Swapping residues in a nanobody against a DUF1330 protein

The target is a DUF1330 domain-containing protein from Pseudomonadota.

Target sequence: MSTNSCQALVQLFLPVYGNDGKAFPRAMFDAVRDELTEEFGGATAFAHSPAVGAWEDDDGDVCRDDVILYEVMADTLDREWWQGYRKTLEARFEQEEILLRATAVERL

Starting nanobody, numbered sequentially along the chain: QVQLQESGGGLVQAGGSLRLSCVASGRTDIILIYVWFRQAPGKERKFVAAITSRRPAYAESVKGRFTISRDNAKNTVHLQMNSLKPEDTAVYYCHSLTRRNGKNYWGKGTQVTVSS

The two are predicted to dock like this:
Amino acid sequence: MSTNSCQALVQLFLPVYGNDGKAFPRAMFDAVRDELTEEFGGATAFAHSPAVGAWEDDDGDVCRDDVILYEVMADTLDREWWQGYRKTLEARFEQEEILLRATAVERL
Amino acid sequence: QVQLQESGGGLVQAGGSLRLSCVASGRTDIILIYVWFRQAPGKERKFVAAITSRRPAYAESVKGRFTISRDNAKNTVHLQMNSLKPEDTAVYYCHSLTRRNGKNYWGKGTQVTVSS
């Protein structure tokens, strides 16, 4: 396998806060990590929040979009599986639409 | 194909307990996760609890009162509901997602009614 192998980097964005403004329990995010690990052998979760606390005191409001980003390196992109997974997550996180995207990548 | 059948619902007084079961049949070897949802009349379906191979997760409103468990040998998932409140009144649905083709399956639901 060479540097010309193509894989997919799949990015899944989940909200930290529900529609009621309360954060979802951490265990729900841990479960997503576990599910992706079981399906793909690994997943990396990143918290994507605005810079936490240090800089908001000067300019007043910053739009606060707290999301958890999960990244999965997949040897092939199984669109049907990811669409089914998005549906269960939309139900669990009470979202009409969860952002899911894939980018072709080379493994070095 | 997977079929899910819930049981164990009923009428119970506040403070009481019920145990729900969801039995899976068909291609149960490819089930990745089980989830319990509930839906009160006129309301949206809400997440209650999920379980993968080992780890449960709970909605905050039920944490400490409800316990999800999975018996893979019997293809069954349970929801033990303790300290029930009238606001727990709903139809409870079992849901699963499969490996490989990512299919979502839903049971027909079981009614839980908690009287005050």
């Amino acid at each position: 396998m060479s540097t010309n192998s193509c894989q997919a980097l799949v990015q899944l964005f989940l909200p930290v806060y529900g529609n009621d403004g309360k954060a979802f329990p951490r265990a729900m995010f841990d479960a997503v990590r576990d599910e992706l690990t079981e399906e793909f052998g690994g997943a990396t979760a990143f918290a994507h929040s605005p810079a936490v606390g240090a800089w908001e005191d000067d300019d007043g409001d910053v739009c606060r979009d707290d999301v958890i980003l999960y990244e999965v390196m997949a040897d092939t992109l199984d669109r049907e599986w990811w669409q089914g997974y998005r549906k269960t997550l939309e139900a669990r996180f009470e979202q009409e639409e969860i952002l899911l995207r894939a980018t072709a990548v080379e493994r070095l | 194909q997977v079929q899910l059948q819930e049981s164990g619902g009923g009428l119970v007084q506040a403070g009481g307990s019920l145990r729900l079961s969801c039995v899976a049949s068909g291609r149960t070897d490819i089930i990745l996760i089980y989830v319990w949802f509930r839906q009160a009349p006129g309301k949206e379906r809400k997440f209650v609890a999920a379980i993968t191979s080992r780890r449960p997760a709970y909605a905050e409103s039920v944490k400490g009162r409800f316990t999800i468990s999975r018996d893979n040998a019997k293809n069954t998932v349970h929801l033990q509901m303790n300290s029930l409140k009238p606001e727990d009144t709903a139809v409870y649905y079992c849901h699963s997602l499969t490996r490989r083709n990512g299919k979502n399956y839903w049971g027909k639901g079981t009614q839980v009614t908690v009287s005050s």

Every structure and every effect on binding described here comes from computation rather than experiment.

What does L32G do in the binder's CDR1 loop, where Leu32 rests against the target's Glu38? Predicted binding is far weaker. Glycine hardly reaches Glu38, the binder's Arg99 loses its salt bridge to that residue, and its Val35 comes away from target Arg92. The leucine side chain probably helps seat these neighbors as well as making its own contact.

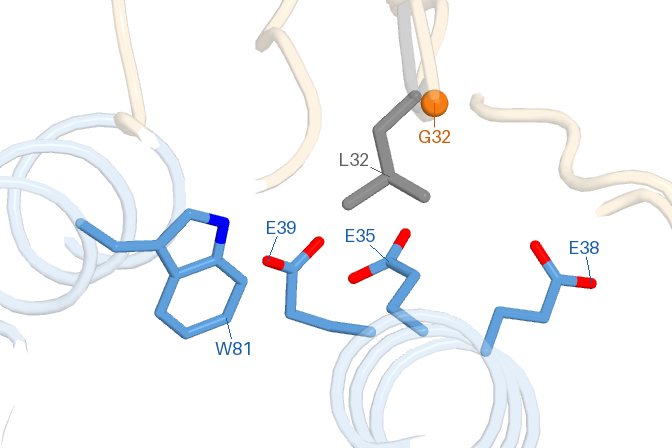
L32G near target Glu35, Glu38, Glu39 and Trp81, with the old side chain in gray, the new residue in orange and the target's residues in blue. In every panel, a dashed line is a polar contact in that particular model; the text follows the consensus of the predictions, so the two can differ.

In the binder's CDR2, Arg55 lies against target Asp30 and forms salt bridges with Asp30 and Asp34. How does R55E fare? It ranks far worse than the starting design, and no reliable placement on the target emerges. A likely reason is that the swap points a negative charge at an already acidic patch.

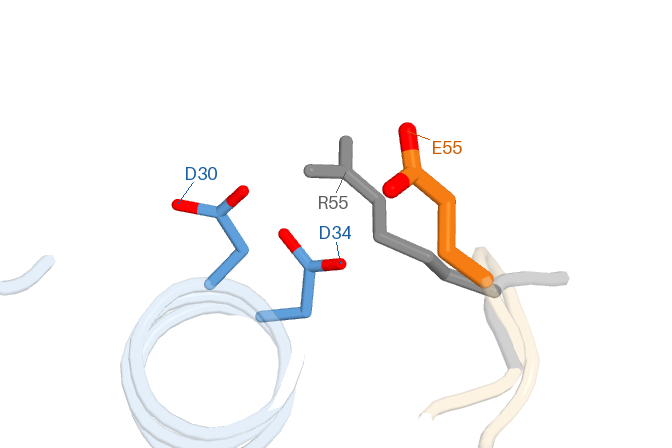
R55E overlaid on the earlier design's pose, beside target Asp30 and Asp34.

What follows from G102S in CDR3, where the binder's Gly102 just grazes target Glu80, Trp81 and Gly84? The variant is a much poorer predicted binder, and its position on the target is uncertain. The loop may need a backbone shape that glycine adopts easily, or there may be too little room for a side chain.

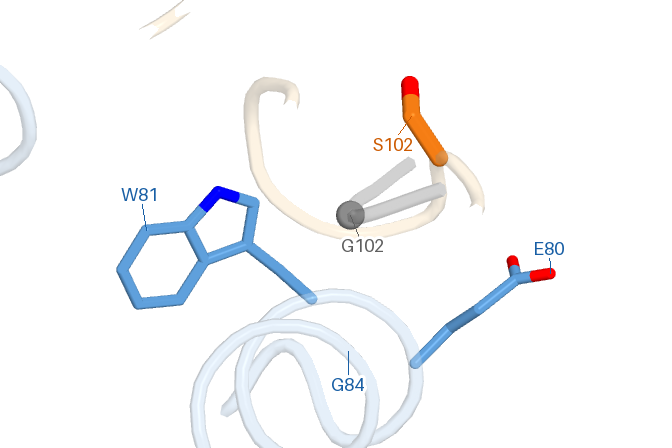
G102S overlaid on the earlier design's pose, with target Glu80, Trp81 and Gly84.

The binder's Ala57, in CDR2, sits against target Ala27 and Met28. What is the effect of A57Y? The swap is predicted to destabilize the complex greatly. With no dependable model of the bound state, the new contacts are unknown, but a tyrosine ring is plausibly too bulky where a methyl group meets the helix.

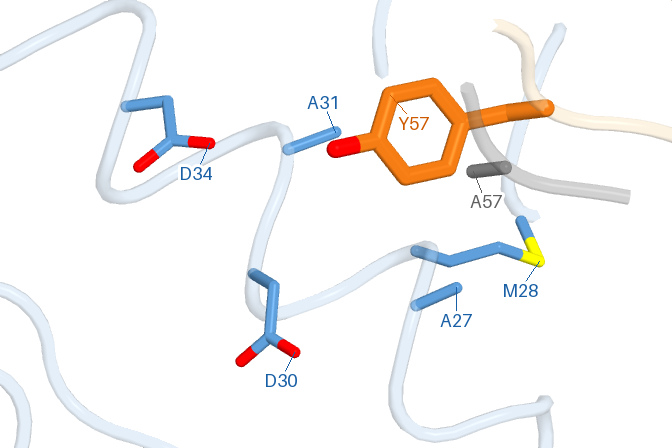
A57Y with target Ala27, Met28, Asp30, Ala31 and Asp34.

How does I30L turn out, given that the binder's Ile30, in CDR1, has no consistent contact with the target? It ranks better and becomes the best design so far, so later rounds carry it. Leu30 has no lasting contact either, which leaves the gain unexplained by the interface. An effect on the loop's shape is one possibility.

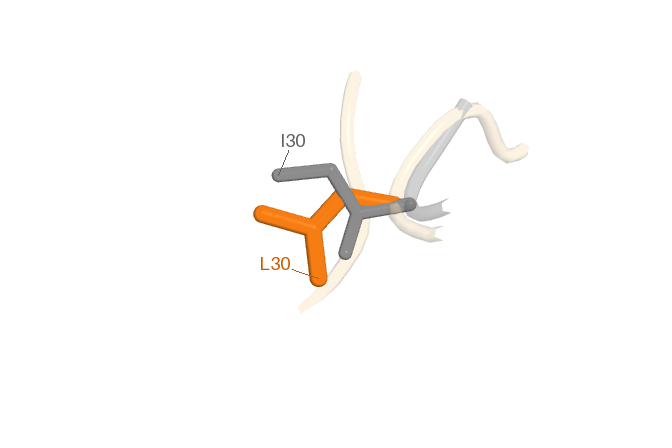
I30L, with no target residue near enough to be drawn.

The next round makes L32R on this new background. What happens when the CDR1 leucine that leans on target Glu38 becomes arginine? The variant is expected to be a far weaker binder, and it cannot be placed with confidence. Since glycine also fares badly, the site may need leucine's size and nonpolar surface more than a charge that complements the nearby glutamates.

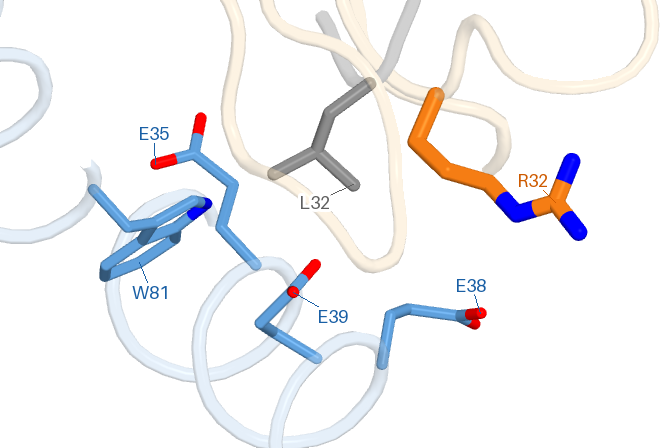
L32R among target Glu35, Glu38, Glu39 and Trp81.

The binder's Ile33, in CDR1, touches target Glu35, while its Pro56, in CDR2, has no regular partner. What do I33S and P56I do together? Predicted binding is stronger, and both join I30L in the best design so far. Ser33 stays against Glu35 and adds a hydrogen bond to it, while Ile56 only brushes target Ala27. The binder's Thr52 and Ser53 gain hydrogen bonds to target Asp34, although its Arg55 gives up the salt bridge there and its Leu97 leaves target Gly84 and Thr88. The added hydrogen bonds may outweigh those losses, but neither swap can be credited alone.

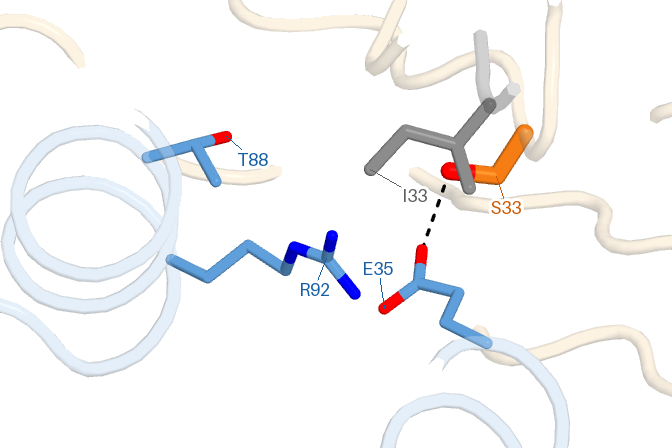
I33S with target Glu35, Thr88 and Arg92.

In CDR3, the binder's Asn104 hydrogen-bonds to the backbone of target Gly84. What comes of lengthening it with N104Q? The design ranks far worse. Gln104 keeps the bond and also touches target Thr88, but binder Leu97 loses contact with target Glu35, and binder Arg99 loses a salt bridge to target Glu39. Fitting the longer side chain may displace the rest of the loop.

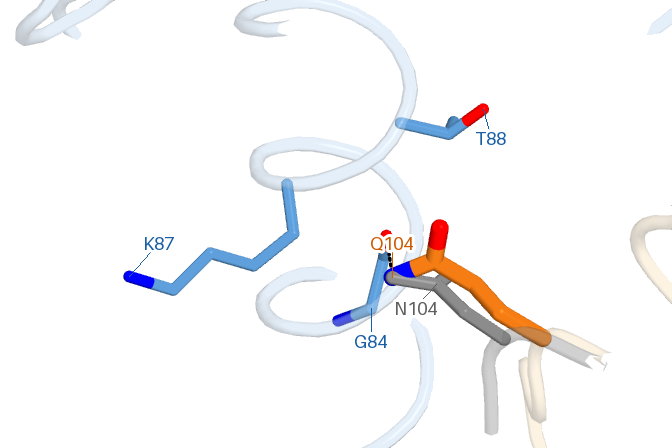
N104Q beside target Gly84, Lys87 and Thr88.

What about L97F, at a CDR3 position where the binder's leucine lies against target Glu35 and Tyr85? This swap is predicted to stabilize the complex and is carried forward. Phe97 spreads across target Trp81, Gly84, Tyr85 and Thr88, and the binder's framework residue Phe47 gains a backbone hydrogen bond to target Glu94. Binder His95 loses its hydrogen bond to Thr88, and binder Arg99 loses some contact with target Glu38. The broad ring probably compensates by filling the space over Gly84, next to the target's aromatic residues.

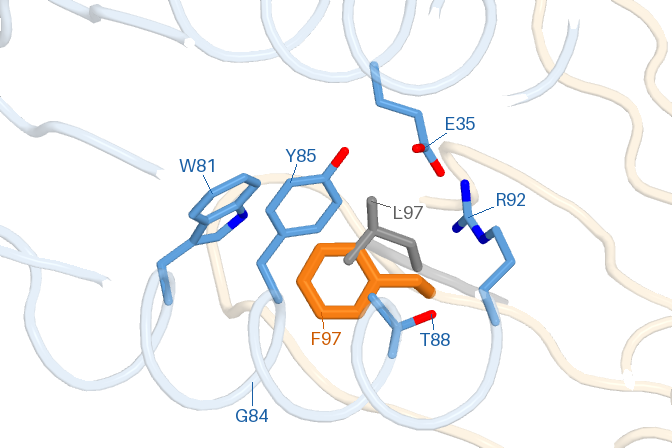
L97F with target Trp81, Gly84, Tyr85 and Thr88 among the surrounding residues.

The binder's Thr52, in CDR2, now nestles against target Ala31, Asp34 and Glu35 and hydrogen-bonds to Asp34. How does T52S compare? It is a poorer predicted binder. Ser52 makes only faint contact with Glu35. Elsewhere in the binder, Ser33 lets go of Glu35 and Ser53 loses its backbone hydrogen bond to Asp34, though Arg55 regains a salt bridge there. Threonine's methyl group seems to help hold this polar network in place.

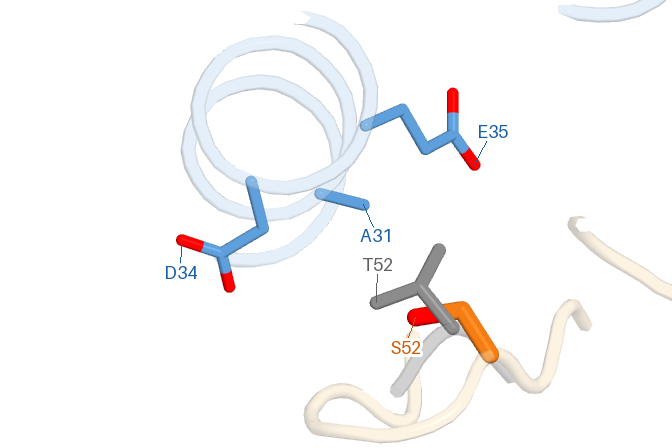
T52S facing target Ala31, Asp34 and Glu35.

Also in CDR2, the binder's Arg54 meets target Asp34 through close contact, a backbone hydrogen bond and a salt bridge. Where does R54L leave the design? Predicted binding is weaker. Leu54 still touches Asp34 but makes neither polar interaction, and binder Thr52 loses its hydrogen bond to the same residue. New links from binder Ser33 to target Arg92 and from binder Arg55 to Asp34 apparently cannot replace what Arg54 supplies.

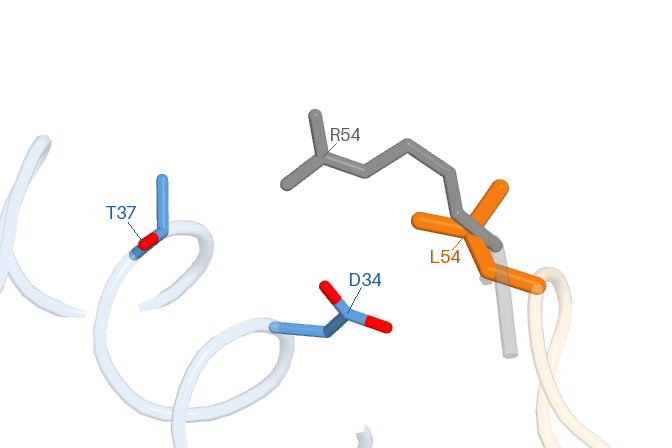
R54L next to target Asp34 and Thr37.

What if T52I and R54K come together, replacing the binder's threonine on target Ala31, Asp34 and Glu35 and its arginine paired with Asp34? The pair ranks far worse than the best design so far and yields no trustworthy bound arrangement. Isoleucine lacks the hydroxyl and lysine has a shorter reach, so either could disturb the bonding around Asp34, but their effects cannot be separated.

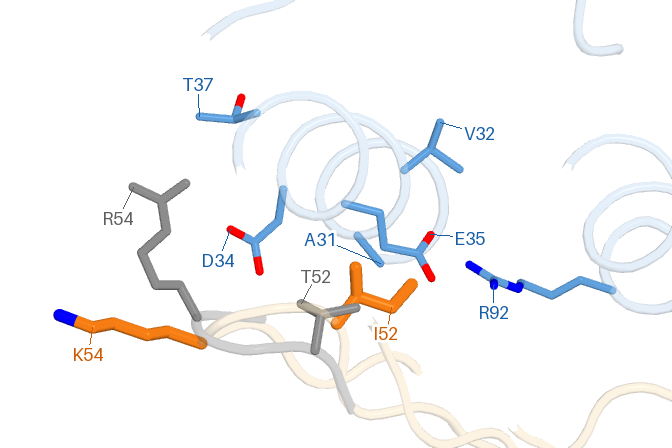
T52I and R54K overlaid on the earlier design's pose, near target Ala31, Asp34, Glu35 and Thr37.

In CDR3, the binder's Phe97 covers target Trp81, Gly84, Tyr85 and Thr88, and its Gly102 skims target Glu80, Trp81 and Gly84. What results from F97T with G102T? The variant is expected to be a much weaker binder. Thr97 retains only Tyr85, and Thr102 scarcely meets Trp81. Binder Arg55 and Arg99 pick up polar contacts, but binder Phe47 and Ser53 lose hydrogen bonds to target Glu94 and Asp34, respectively. Losing the ring and losing the glycine may both contribute.

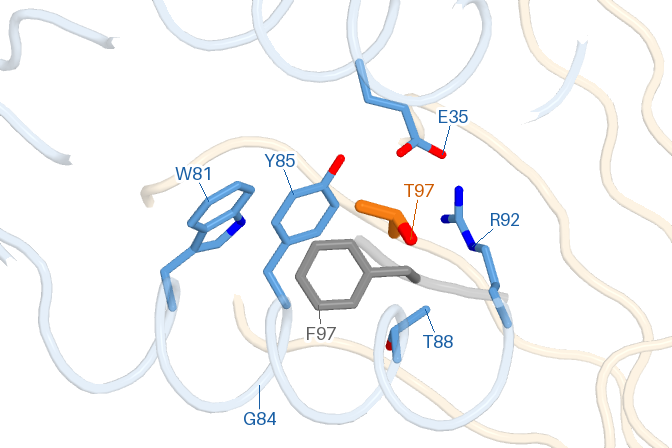
F97T with nearby target residues including Trp81, Gly84, Tyr85 and Thr88.

How does F97I do alone, replacing the ring on that same target patch with a branched nonpolar side chain? It ranks worse. Ile97 reaches target Tyr85 and Thr88 but not Trp81 or Gly84. Binder His95 recovers its hydrogen bond to Thr88, while binder Phe47 loses its bond to target Glu94. Taken with the original leucine, this suggests that the patch favors phenylalanine's breadth over nonpolar character alone.

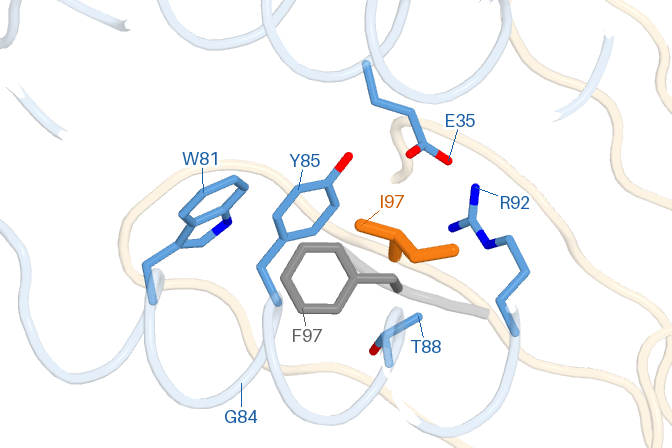
F97I opposite target Trp81, Gly84, Tyr85 and Thr88.

Another round combines F97H with G102N, changing the binder's ring over target Trp81, Gly84, Tyr85 and Thr88 and the glycine at that patch's edge. What is the result? The swaps are predicted to destabilize the complex severely, and how the variant would sit is unclear. Histidine is smaller and more polar than phenylalanine, but replacing Gly102 is very costly by itself in G102S, so the histidine cannot be singled out.

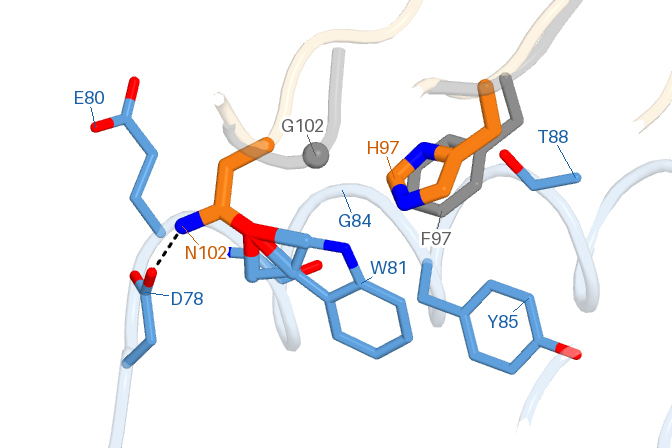
F97H and G102N with target Asp78, Glu80, Trp81, Gly84, Tyr85 and Thr88.

In CDR1, the binder's Leu32 rests on target Glu38 and its Val35 lightly touches target Arg92. What do L32H and V35D bring? Together they make a poorer predicted binder. Asp35 settles against Arg92 in a salt bridge, and His32 contacts target Glu35 instead of Glu38. Binder Ser33 switches from Glu35 to Arg92, binder Thr52 leaves target Ala31, and binder Arg55 pairs with target Asp34. The rearrangement may cost more than the salt bridges return, though neither swap is tested alone.

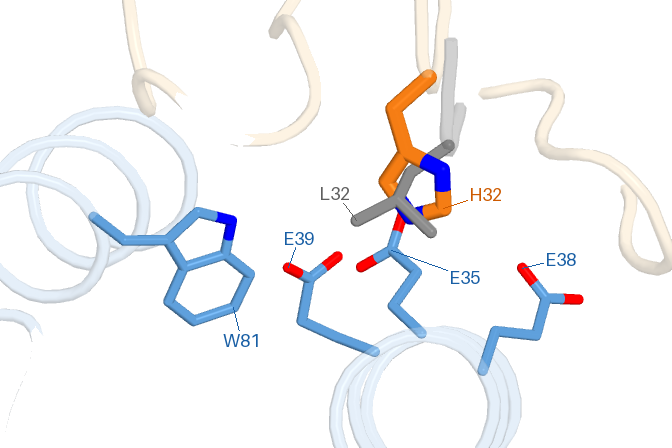
L32H near target Glu35, Glu38, Glu39 and Trp81.

The binder's Thr52 sits on target Ala31, Asp34 and Glu35, and its Asn104 bonds to the backbone of target Gly84. How does the design respond to T52H with N104H? Predicted binding is far weaker, with no convincing fit to the target. The rings may be too large for sites that suit short polar side chains, but either swap could account for the loss.

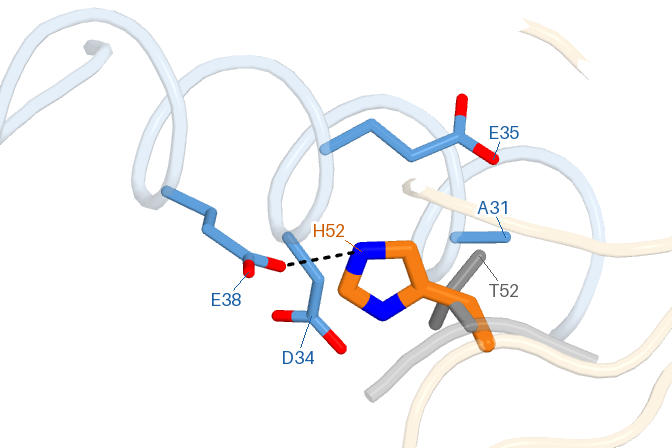
T52H beside target Ala31, Asp34, Glu35 and Glu38.

The best design overall carries I30L, I33S, P56I and L97F. It ranks far better than the starting nanobody, and its interface is modelled with confidence.

Final sequence: QVQLQESGGGLVQAGGSLRLSCVASGRTDLILSYVWFRQAPGKERKFVAAITSRRIAYAESVKGRFTISRDNAKNTVHLQMNSLKPEDTAVYYCHSFTRRNGKNYWGKGTQVTVSS

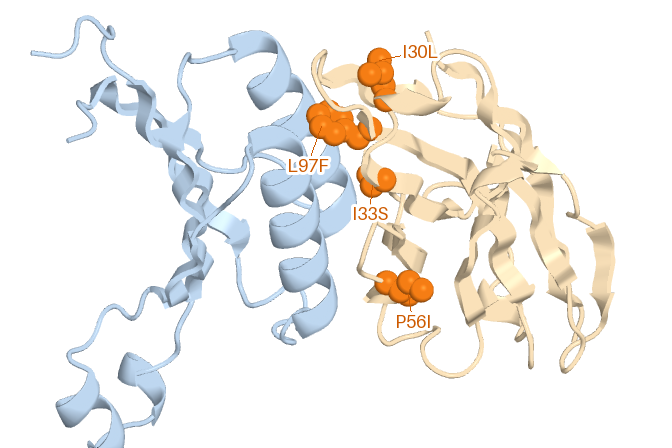
The whole final complex, with the target in pale blue, the binder in pale orange and the side chains that differ from the start as orange spheres.

What, then, does this target want from a binder? Along its acidic helix, the predictions favor small hydroxyl-bearing side chains and well-placed arginines. The binder's Thr52, Ser53 and Arg54 converge on target Asp34, with binder Arg55 lying alongside and binder Ser33 bonding to target Glu35. Farther along, binder Leu32 and Arg99 meet target Glu38, and binder Arg100 makes a backbone hydrogen bond with target Glu39.

On the target helix bearing Trp81, Gly84, Tyr85 and Thr88, the predictions favor a broad aromatic ring at binder position 97, supported by Thr98, Gly102 and Asn104 in the same loop. The binder's framework contributes too, with Phe37 and Phe47 against target Arg92 and Lys46 paired with target Glu94. Binder Leu30 and Ile56 belong to the favored design despite making little or no contact.

The predictions argue against an acidic residue at binder position 55, a bulky ring at 57, a longer side chain at 104, and the tested replacements for Leu32, Thr52, Arg54, Phe97 and Gly102. They also favor judging each swap across the whole interface, because a variant can gain a contact where it is changed and still rank worse while contacts elsewhere give way.